A glycine in a short loop, flanked by a leucine and a phenylalanine, marks this site on a Flavobacteriales protein containing the C-terminal domain of the Holliday junction DNA helicase RuvA. Lacking a side chain, it lets a partner come close to the backbone.

Target: MGAKTAQRIIVDLQDKLGKSSDVKISAVVNNKVKDETLSALTMLGFNKNQAEKTVVKILKSNPEINVEQAIKEALKLL

Starting antibody Fv: VH: EVQLQQSGPVLVKPGASVKISCKASGYTFTSSGIHWVRQSNGKSLEWIGRIDLLDGETSYKHNFKDKASLTVDKSSSTAYMELHSLTSEDSAVYYCARDPLTYWGQGTTLTVSS VL: QAVVTQESALTTSPGETVTLTCRSSTGAVTTGHNANWVQEKPDHLFTGLIAGTSIQMPGVPARFSGSLIGDKAALTITGAQTEDEAIYFCALRYGDHFVFGGGTKLTVL

The predicted pose of the binder on its target:
Amino acid sequence: MGAKTAQRIIVDLQDKLGKSSDVKISAVVNNKVKDETLSALTMLGFNKNQAEKTVVKILKSNPEINVEQAIKEALKLL
Amino acid sequence: EVQLQQSGPVLVKPGASVKISCKASGYTFTSSGIHWVRQSNGKSLEWIGRIDLLDGETSYKHNFKDKASLTVDKSSSTAYMELHSLTSEDSAVYYCARDPLTYWGQGTTLTVSS
Amino acid sequence: QAVVTQESALTTSPGETVTLTCRSSTGAVTTGHNANWVQEKPDHLFTGLIAGTSIQMPGVPARFSGSLIGDKAALTITGAQTEDEAIYFCALRYGDHFVFGGGTKLTVL
């Protein structure tokens, strides 16, 4: 793998990040909200797979939801 | 709305066994576990055990391992607790509660009298 | 065997802030103890208020909050109401089981 091939990979990644930065930032935030919400729900005693399905549904319906609100919404559904 | 409906009061003699039911409605039955708790003399609460409603895994407080047997029937959304070798010391009100300890059944009064 | 200790009784007045505490014989209460707060009203009416130390259950009035204060779990009622007169139990998780405290009788005069 030569230096020019490595530089092209870096340029391609930077281009993809620039074109979809809002999407990638939102996906990173949603993954963090998903993980923290799921961790709280499993600590409360909910089945991990059932809780994850519910959290994913909530995030799809309300992508801007924060962890506290996501937990409250999940508790209504679980 | 989430509801846990327990079977009715029971009067039995010492040495008997009894099976108490807890029928769940208003939520996905397997999303969490069911706890069993007893209240003696209308005051203290004592945790008995928990059953996972998806795979039937159980955990018991040590002093209840030989006293209680927890089971589940997923097709009827019903959890059961069987109590064995009853004595007058087992007279109490028995509750089921959903994980977390948010929703409770109405209680089942058990009276063990000779 | 762990012992969970609560105040036996507390008295407050409508509009006042009151804090109930929950102590573990094994040491400091942590978030790993998954503290639950349960209200018992007359005729054996049990309702879970707080789980996971501080997570408020659906339908529970905003005046109820849970926290860790020092080495204890705490239930705070901010602006107590007369209908808050009840017995309050805490439950702490140790491994895969819970231990209940003795309950606090809250009187609101």

Each chain is numbered sequentially, not by an antibody scheme. Residues labelled heavy or light are the antibody's, and all others are the target's. The site comprises Gly45, Phe46, Asn47 and Leu78 in loops, with Met43, Leu44, Gln50, Ile71, Leu75 and Lys76 in helices. All structures and binding effects here are computed, not measured, and may be mistaken.

## Variant 1: heavy 99

Serine in place of heavy Asp99, in CDR-H3, is predicted to be severely damaging. The aspartate rests against Gly45, whereas the variant has no reliable binding pose. Its shape or charge may help organize the loop against the target backbone. The starting design stays.

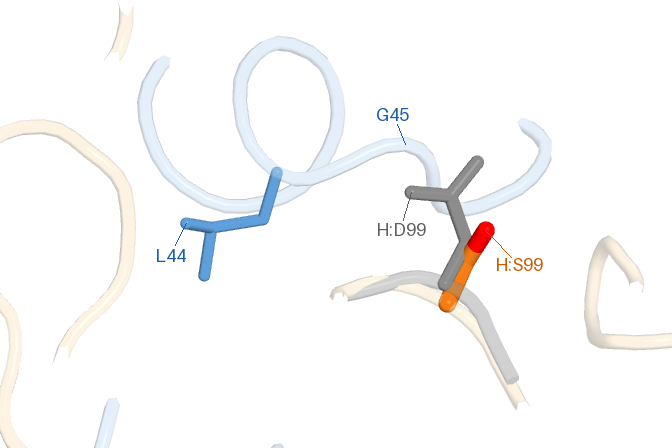
Serine at heavy 99, overlaid on the earlier pose near Leu44 and Gly45, with the old side chain gray, the new orange and the target blue. Each close-up shows one of several predicted models, with close polar atoms joined by dashes; the text follows the consensus of the predictions, so the two can differ.

## Variant 2: heavy 52

With asparagine in place of heavy Asp52, in CDR-H2, the modelled interface improves. The aspartate has no lasting target contact, but asparagine hydrogen-bonds to Asn47, plausibly because its amide can donate as well as accept. Asn47 also gains a hydrogen bond from the heavy Thr30 backbone and packing from heavy Leu54. This becomes the best design so far.

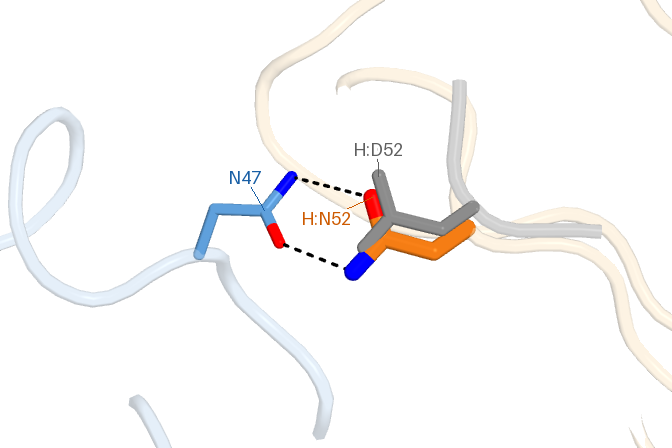
Asparagine in place of heavy Asp52, beside Asn47.

## Variant 3: heavy 32

Phenylalanine in place of heavy Ser32, in CDR-H1, comes out far behind in the prediction. Serine packs against Phe46, and pairing two aromatic rings might seem attractive, but the model cannot place this variant dependably. There is probably too little room, and serine stays.

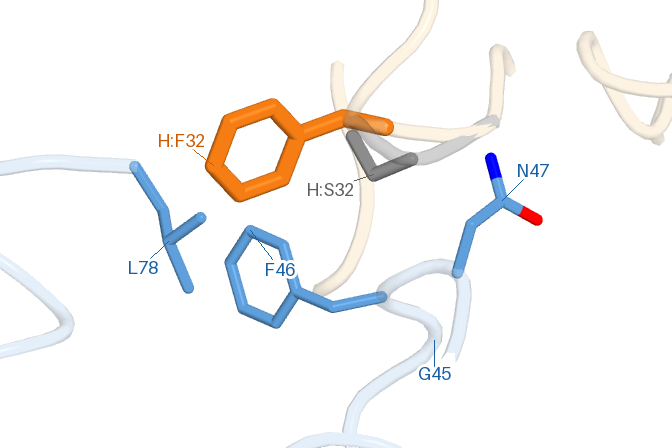
Phenylalanine at heavy 32, overlaid on the earlier pose near Gly45, Phe46, Asn47 and Leu78.

## Variant 4: heavy 31 and 52

Aspartate in place of heavy Ser31 (CDR-H1), with isoleucine in place of heavy Asn52, is predicted to diminish binding sharply. Both original residues hydrogen-bond to Asn47, the serine backbone to backbone, and the variant's pose is uncertain. Isoleucine cannot reproduce the amide's bond, though either substitution could be responsible. Neither is kept.

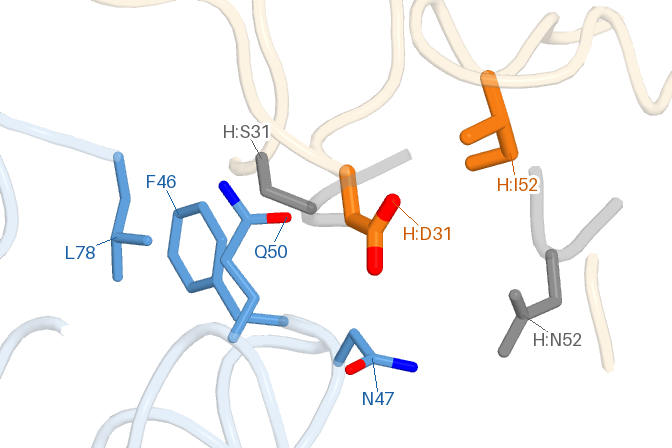
Aspartate at heavy 31 and isoleucine at heavy 52, with Phe46, Asn47, Gln50 and Leu78.

## Variant 5: heavy 99

The modelled interface deteriorates badly with proline in place of heavy Asp99. The packing on Gly45 gives way to an unsettled pose. Proline restricts the backbone, but serine fares poorly too, so loss of the aspartate itself is the simpler explanation. Aspartate remains.

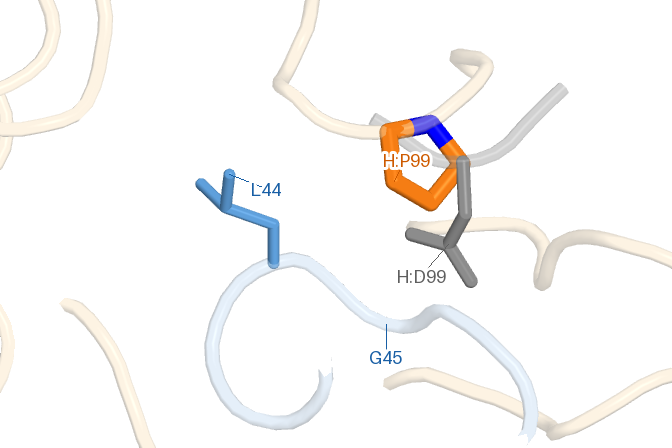
Proline in place of heavy Asp99, near Leu44 and Gly45.

## Variant 6: heavy 30 and 99

Isoleucine in place of heavy Thr30 (CDR-H1) and alanine in place of heavy Asp99 together fall far behind in the prediction. Threonine hydrogen-bonds to Gln50 and, through its backbone, to Asn47. The variant lacks both its hydroxyl and the aspartate beside Gly45, and finds no convincing pose. Losing the aspartate might suffice, so the threonine's share is unknown. The pair is dropped.

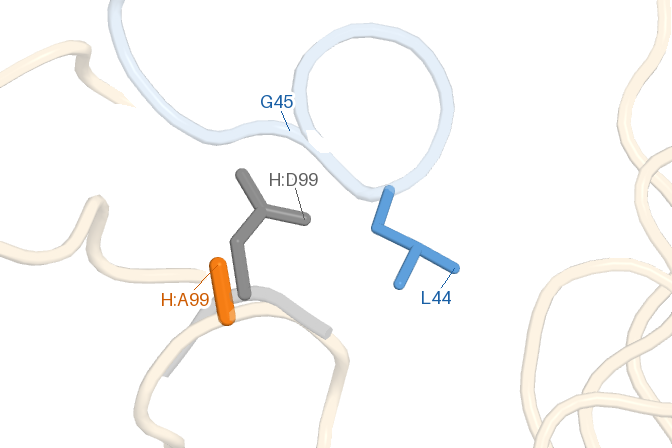
Alanine at heavy 99, overlaid on the earlier pose near Leu44 and Gly45.

## Variant 7: light 52

Glutamate in place of light Gly52, in CDR-L2, is predicted to be highly damaging. Glycine only grazes Met43 and Leu44, yet replacing it leaves the complex ill defined. A long, charged side chain probably fits poorly beside these nonpolar residues. Glycine is retained.

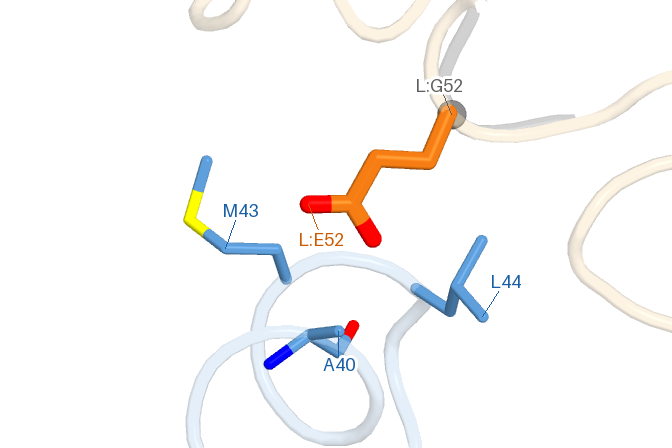
Glutamate in place of light Gly52, near Ala40, Met43 and Leu44.

## Variant 8: heavy 32 and light 56

With leucine in place of heavy Ser32 and phenylalanine in place of light Gln56 (CDR-L2), the modelled interface deteriorates greatly. The serine meets Phe46 and the glutamine brushes Leu75, but their greasier replacements yield no trustworthy pose. Crowding at heavy 32 would fit variant 3, although the effects cannot be separated. Both are discarded.

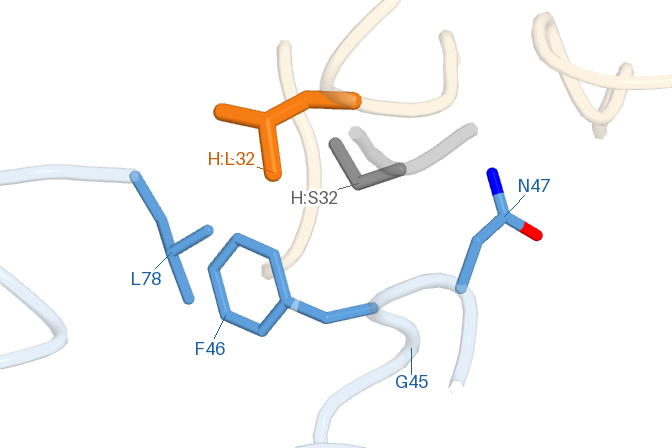
Leucine at heavy 32, overlaid on the earlier pose near Gly45, Phe46, Asn47 and Leu78.

## Variant 9: light 58

Alanine in place of light Pro58, in the CDR-L2 region, is predicted to diminish binding. Proline lies against Leu75 and Lys76, while alanine makes no consistent target contact. The ring seems to supply nonpolar surface that a methyl group cannot match, and proline stays.

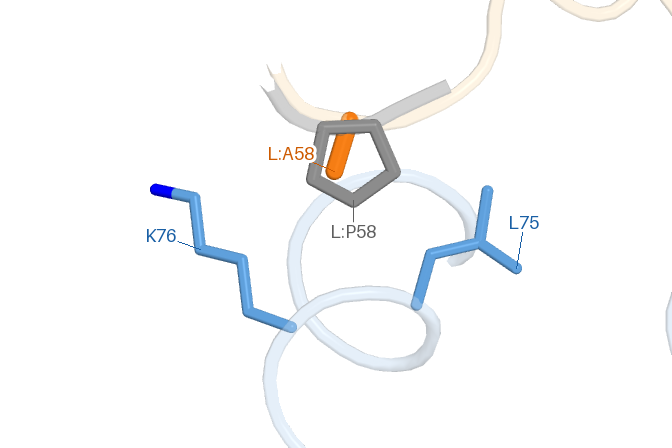
Alanine in place of light Pro58, near Leu75 and Lys76.

## Variant 10: light 34 and 55

Glutamate in place of light Asn34 (CDR-L1), combined with valine in place of light Ile55 (CDR-L2), comes out far behind in the prediction. In the best design so far, the asparagine packs on Met43 and the isoleucine on Leu44 and Ile71. The variant cannot be positioned with confidence. Added charge, shorter reach or both may suit this hydrophobic patch poorly. Neither substitution is adopted.

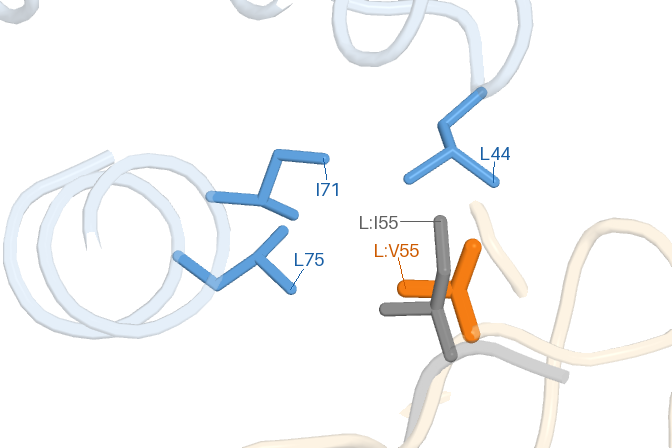
Valine in place of light Ile55, near Leu44, Ile71 and Leu75.

## Variant 11: light 31

Valine in place of light Thr31, in CDR-L1, is predicted to be tolerated, with little change either way. The two similarly shaped residues each just skim Met43, suggesting that the hydroxyl matters little here. The best design so far keeps threonine.

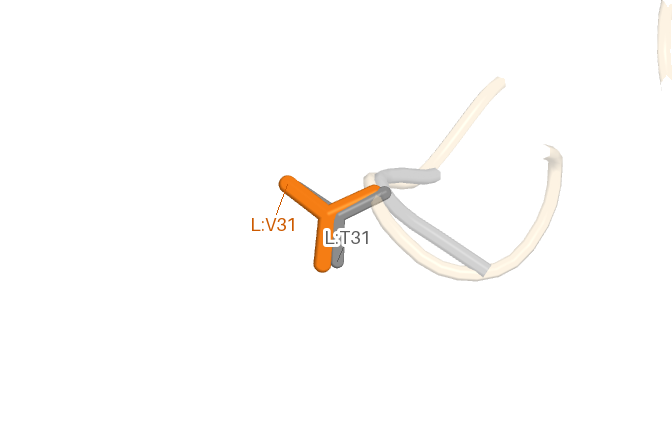
Valine in place of light Thr31, with no target residue near enough to draw.

## Variant 12: heavy 28 and light 34

Asparagine in place of heavy Thr28 (CDR-H1), with proline in place of light Asn34, is predicted to boost binding greatly. Heavy 28 remains marginal to Gln50, and light 34 still packs on Met43. Elsewhere, the heavy Ser31 backbone gains a hydrogen bond to Gln50, and light Arg93 in CDR-L3 shifts its hydrogen bond from the backbone of Met43 to that of Leu44.

A rigid, nonpolar proline may suit methionine and reseat the loop, but neither substitution is tried alone, so neither can take the credit. Both enter the best design so far.

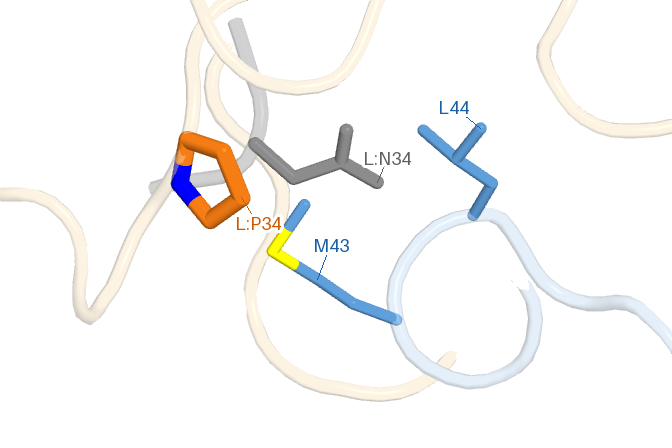
Proline in place of light Asn34, beside Met43 and Leu44.

## Variant 13: heavy 54 and 99

Glutamine in place of heavy Leu54 (CDR-H2) and alanine in place of heavy Asp99 are jointly predicted to be very damaging. The original residues pack on Asn47 and Gly45 respectively, and no dependable pose emerges without them. Given the earlier results at heavy 99, this says little about glutamine. Both are set aside.

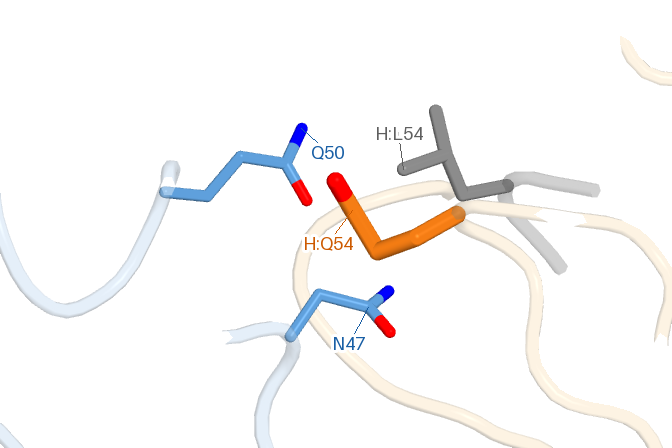
Glutamine at heavy 54, overlaid on the earlier pose near Asn47 and Gln50.

## Variant 14: heavy 100

The modelled interface deteriorates steeply with alanine in place of heavy Pro100, in CDR-H3. Proline packs against both Leu44 and Phe46, whereas alanine reaches only Phe46, and light Ile55 loses touch with Ile71. The ring apparently fills a hydrophobic space and supports neighbouring packing. It is kept.

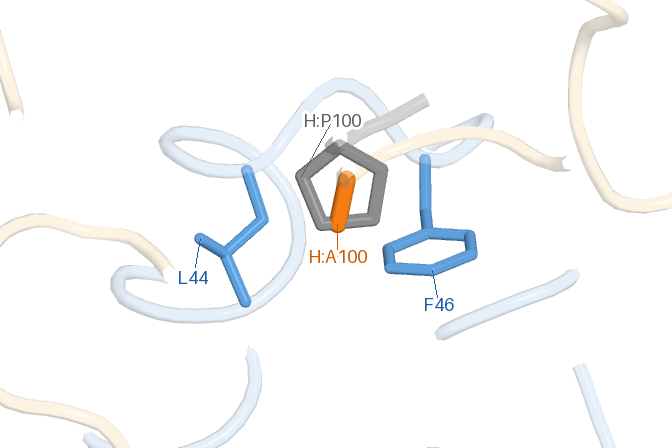
Alanine in place of heavy Pro100, near Leu44 and Phe46.

## Variant 15: heavy 32 and 50

Aspartate in place of heavy Ser32, with lysine in place of heavy Arg50 (CDR-H2), lands far behind in the prediction. Aspartate still packs on Phe46, but lysine hardly reaches Gly45, whose backbone the arginine hydrogen-bonds. Heavy Thr30 loses its bonds to Asn47 and Gln50, and heavy Ser31 its bond to Gln50. Lysine's shorter reach, a carboxylate against an aromatic ring, or both could be the cause. The pair is rejected.

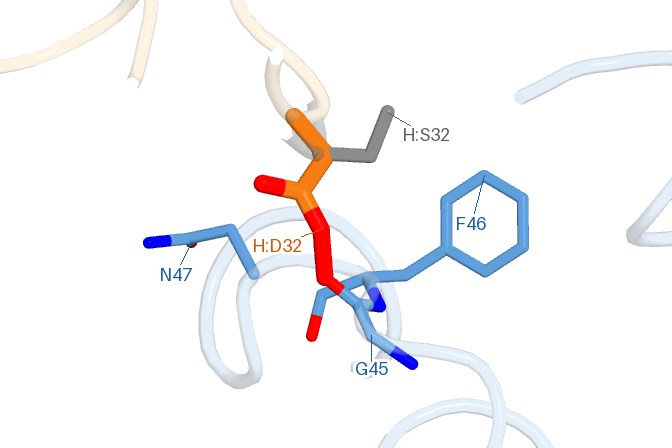
Aspartate in place of heavy Ser32, near Gly45, Phe46 and Asn47.

## Variant 16: heavy 32 and light 56

Lysine in place of heavy Ser32 and glutamate in place of light Gln56 are predicted to diminish binding drastically. Both put charge where neutral residues meet nonpolar ones, Phe46 and Leu75, and the pose becomes unreliable. Every replacement tried at heavy 32 is larger than serine, which suggests limited space, though only phenylalanine is tested alone. Neither substitution is carried forward.

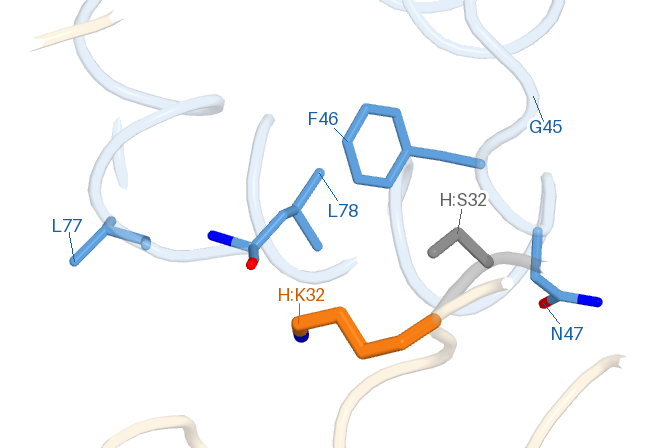
Lysine in place of heavy Ser32, near Gly45, Phe46, Asn47, Leu77 and Leu78.

## The resulting design

Variant 12 is the best overall, carrying heavy Asn28, heavy Asn52 and light Pro34. It comes out far ahead of the start in the prediction, with moderate confidence in its modelled interface.

Final sequence: VH: EVQLQQSGPVLVKPGASVKISCKASGYNFTSSGIHWVRQSNGKSLEWIGRINLLDGETSYKHNFKDKASLTVDKSSSTAYMELHSLTSEDSAVYYCARDPLTYWGQGTTLTVSS VL: QAVVTQESALTTSPGETVTLTCRSSTGAVTTGHPANWVQEKPDHLFTGLIAGTSIQMPGVPARFSGSLIGDKAALTITGAQTEDEAIYFCALRYGDHFVFGGGTKLTVL

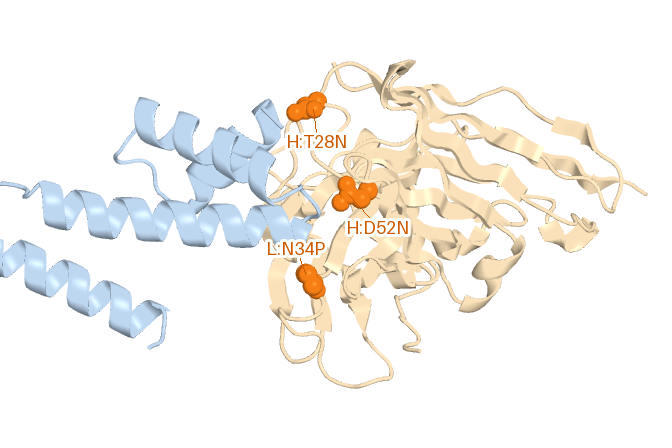
The final complex, with the target pale blue, the antibody pale orange and the substituted side chains as orange spheres.

## What this target wants

The predictions favor a close fit around Gly45 and Phe46: aspartate at heavy 99, proline at heavy 100 and a small serine at heavy 32. Asn47 and Gln50 suit neutral hydrogen-bonding partners, namely asparagine at heavy 52, threonine at heavy 30 and the backbone of heavy 30 and 31, with heavy Leu54 packing alongside.

Arginines at heavy 50, heavy 98 and light 93 hydrogen-bond to the backbone of Gly45, Leu78 and Leu44 respectively, though none is tested in isolation. Nonpolar light Pro34, Ile55 and Pro58 cover Met43, Leu44, Ile71 and Leu75.

The predictions argue against replacing heavy Asp99, adding bulk at heavy 32, putting a long charged side chain at light 52, or trimming the prolines at heavy 100 and light 58 to alanine.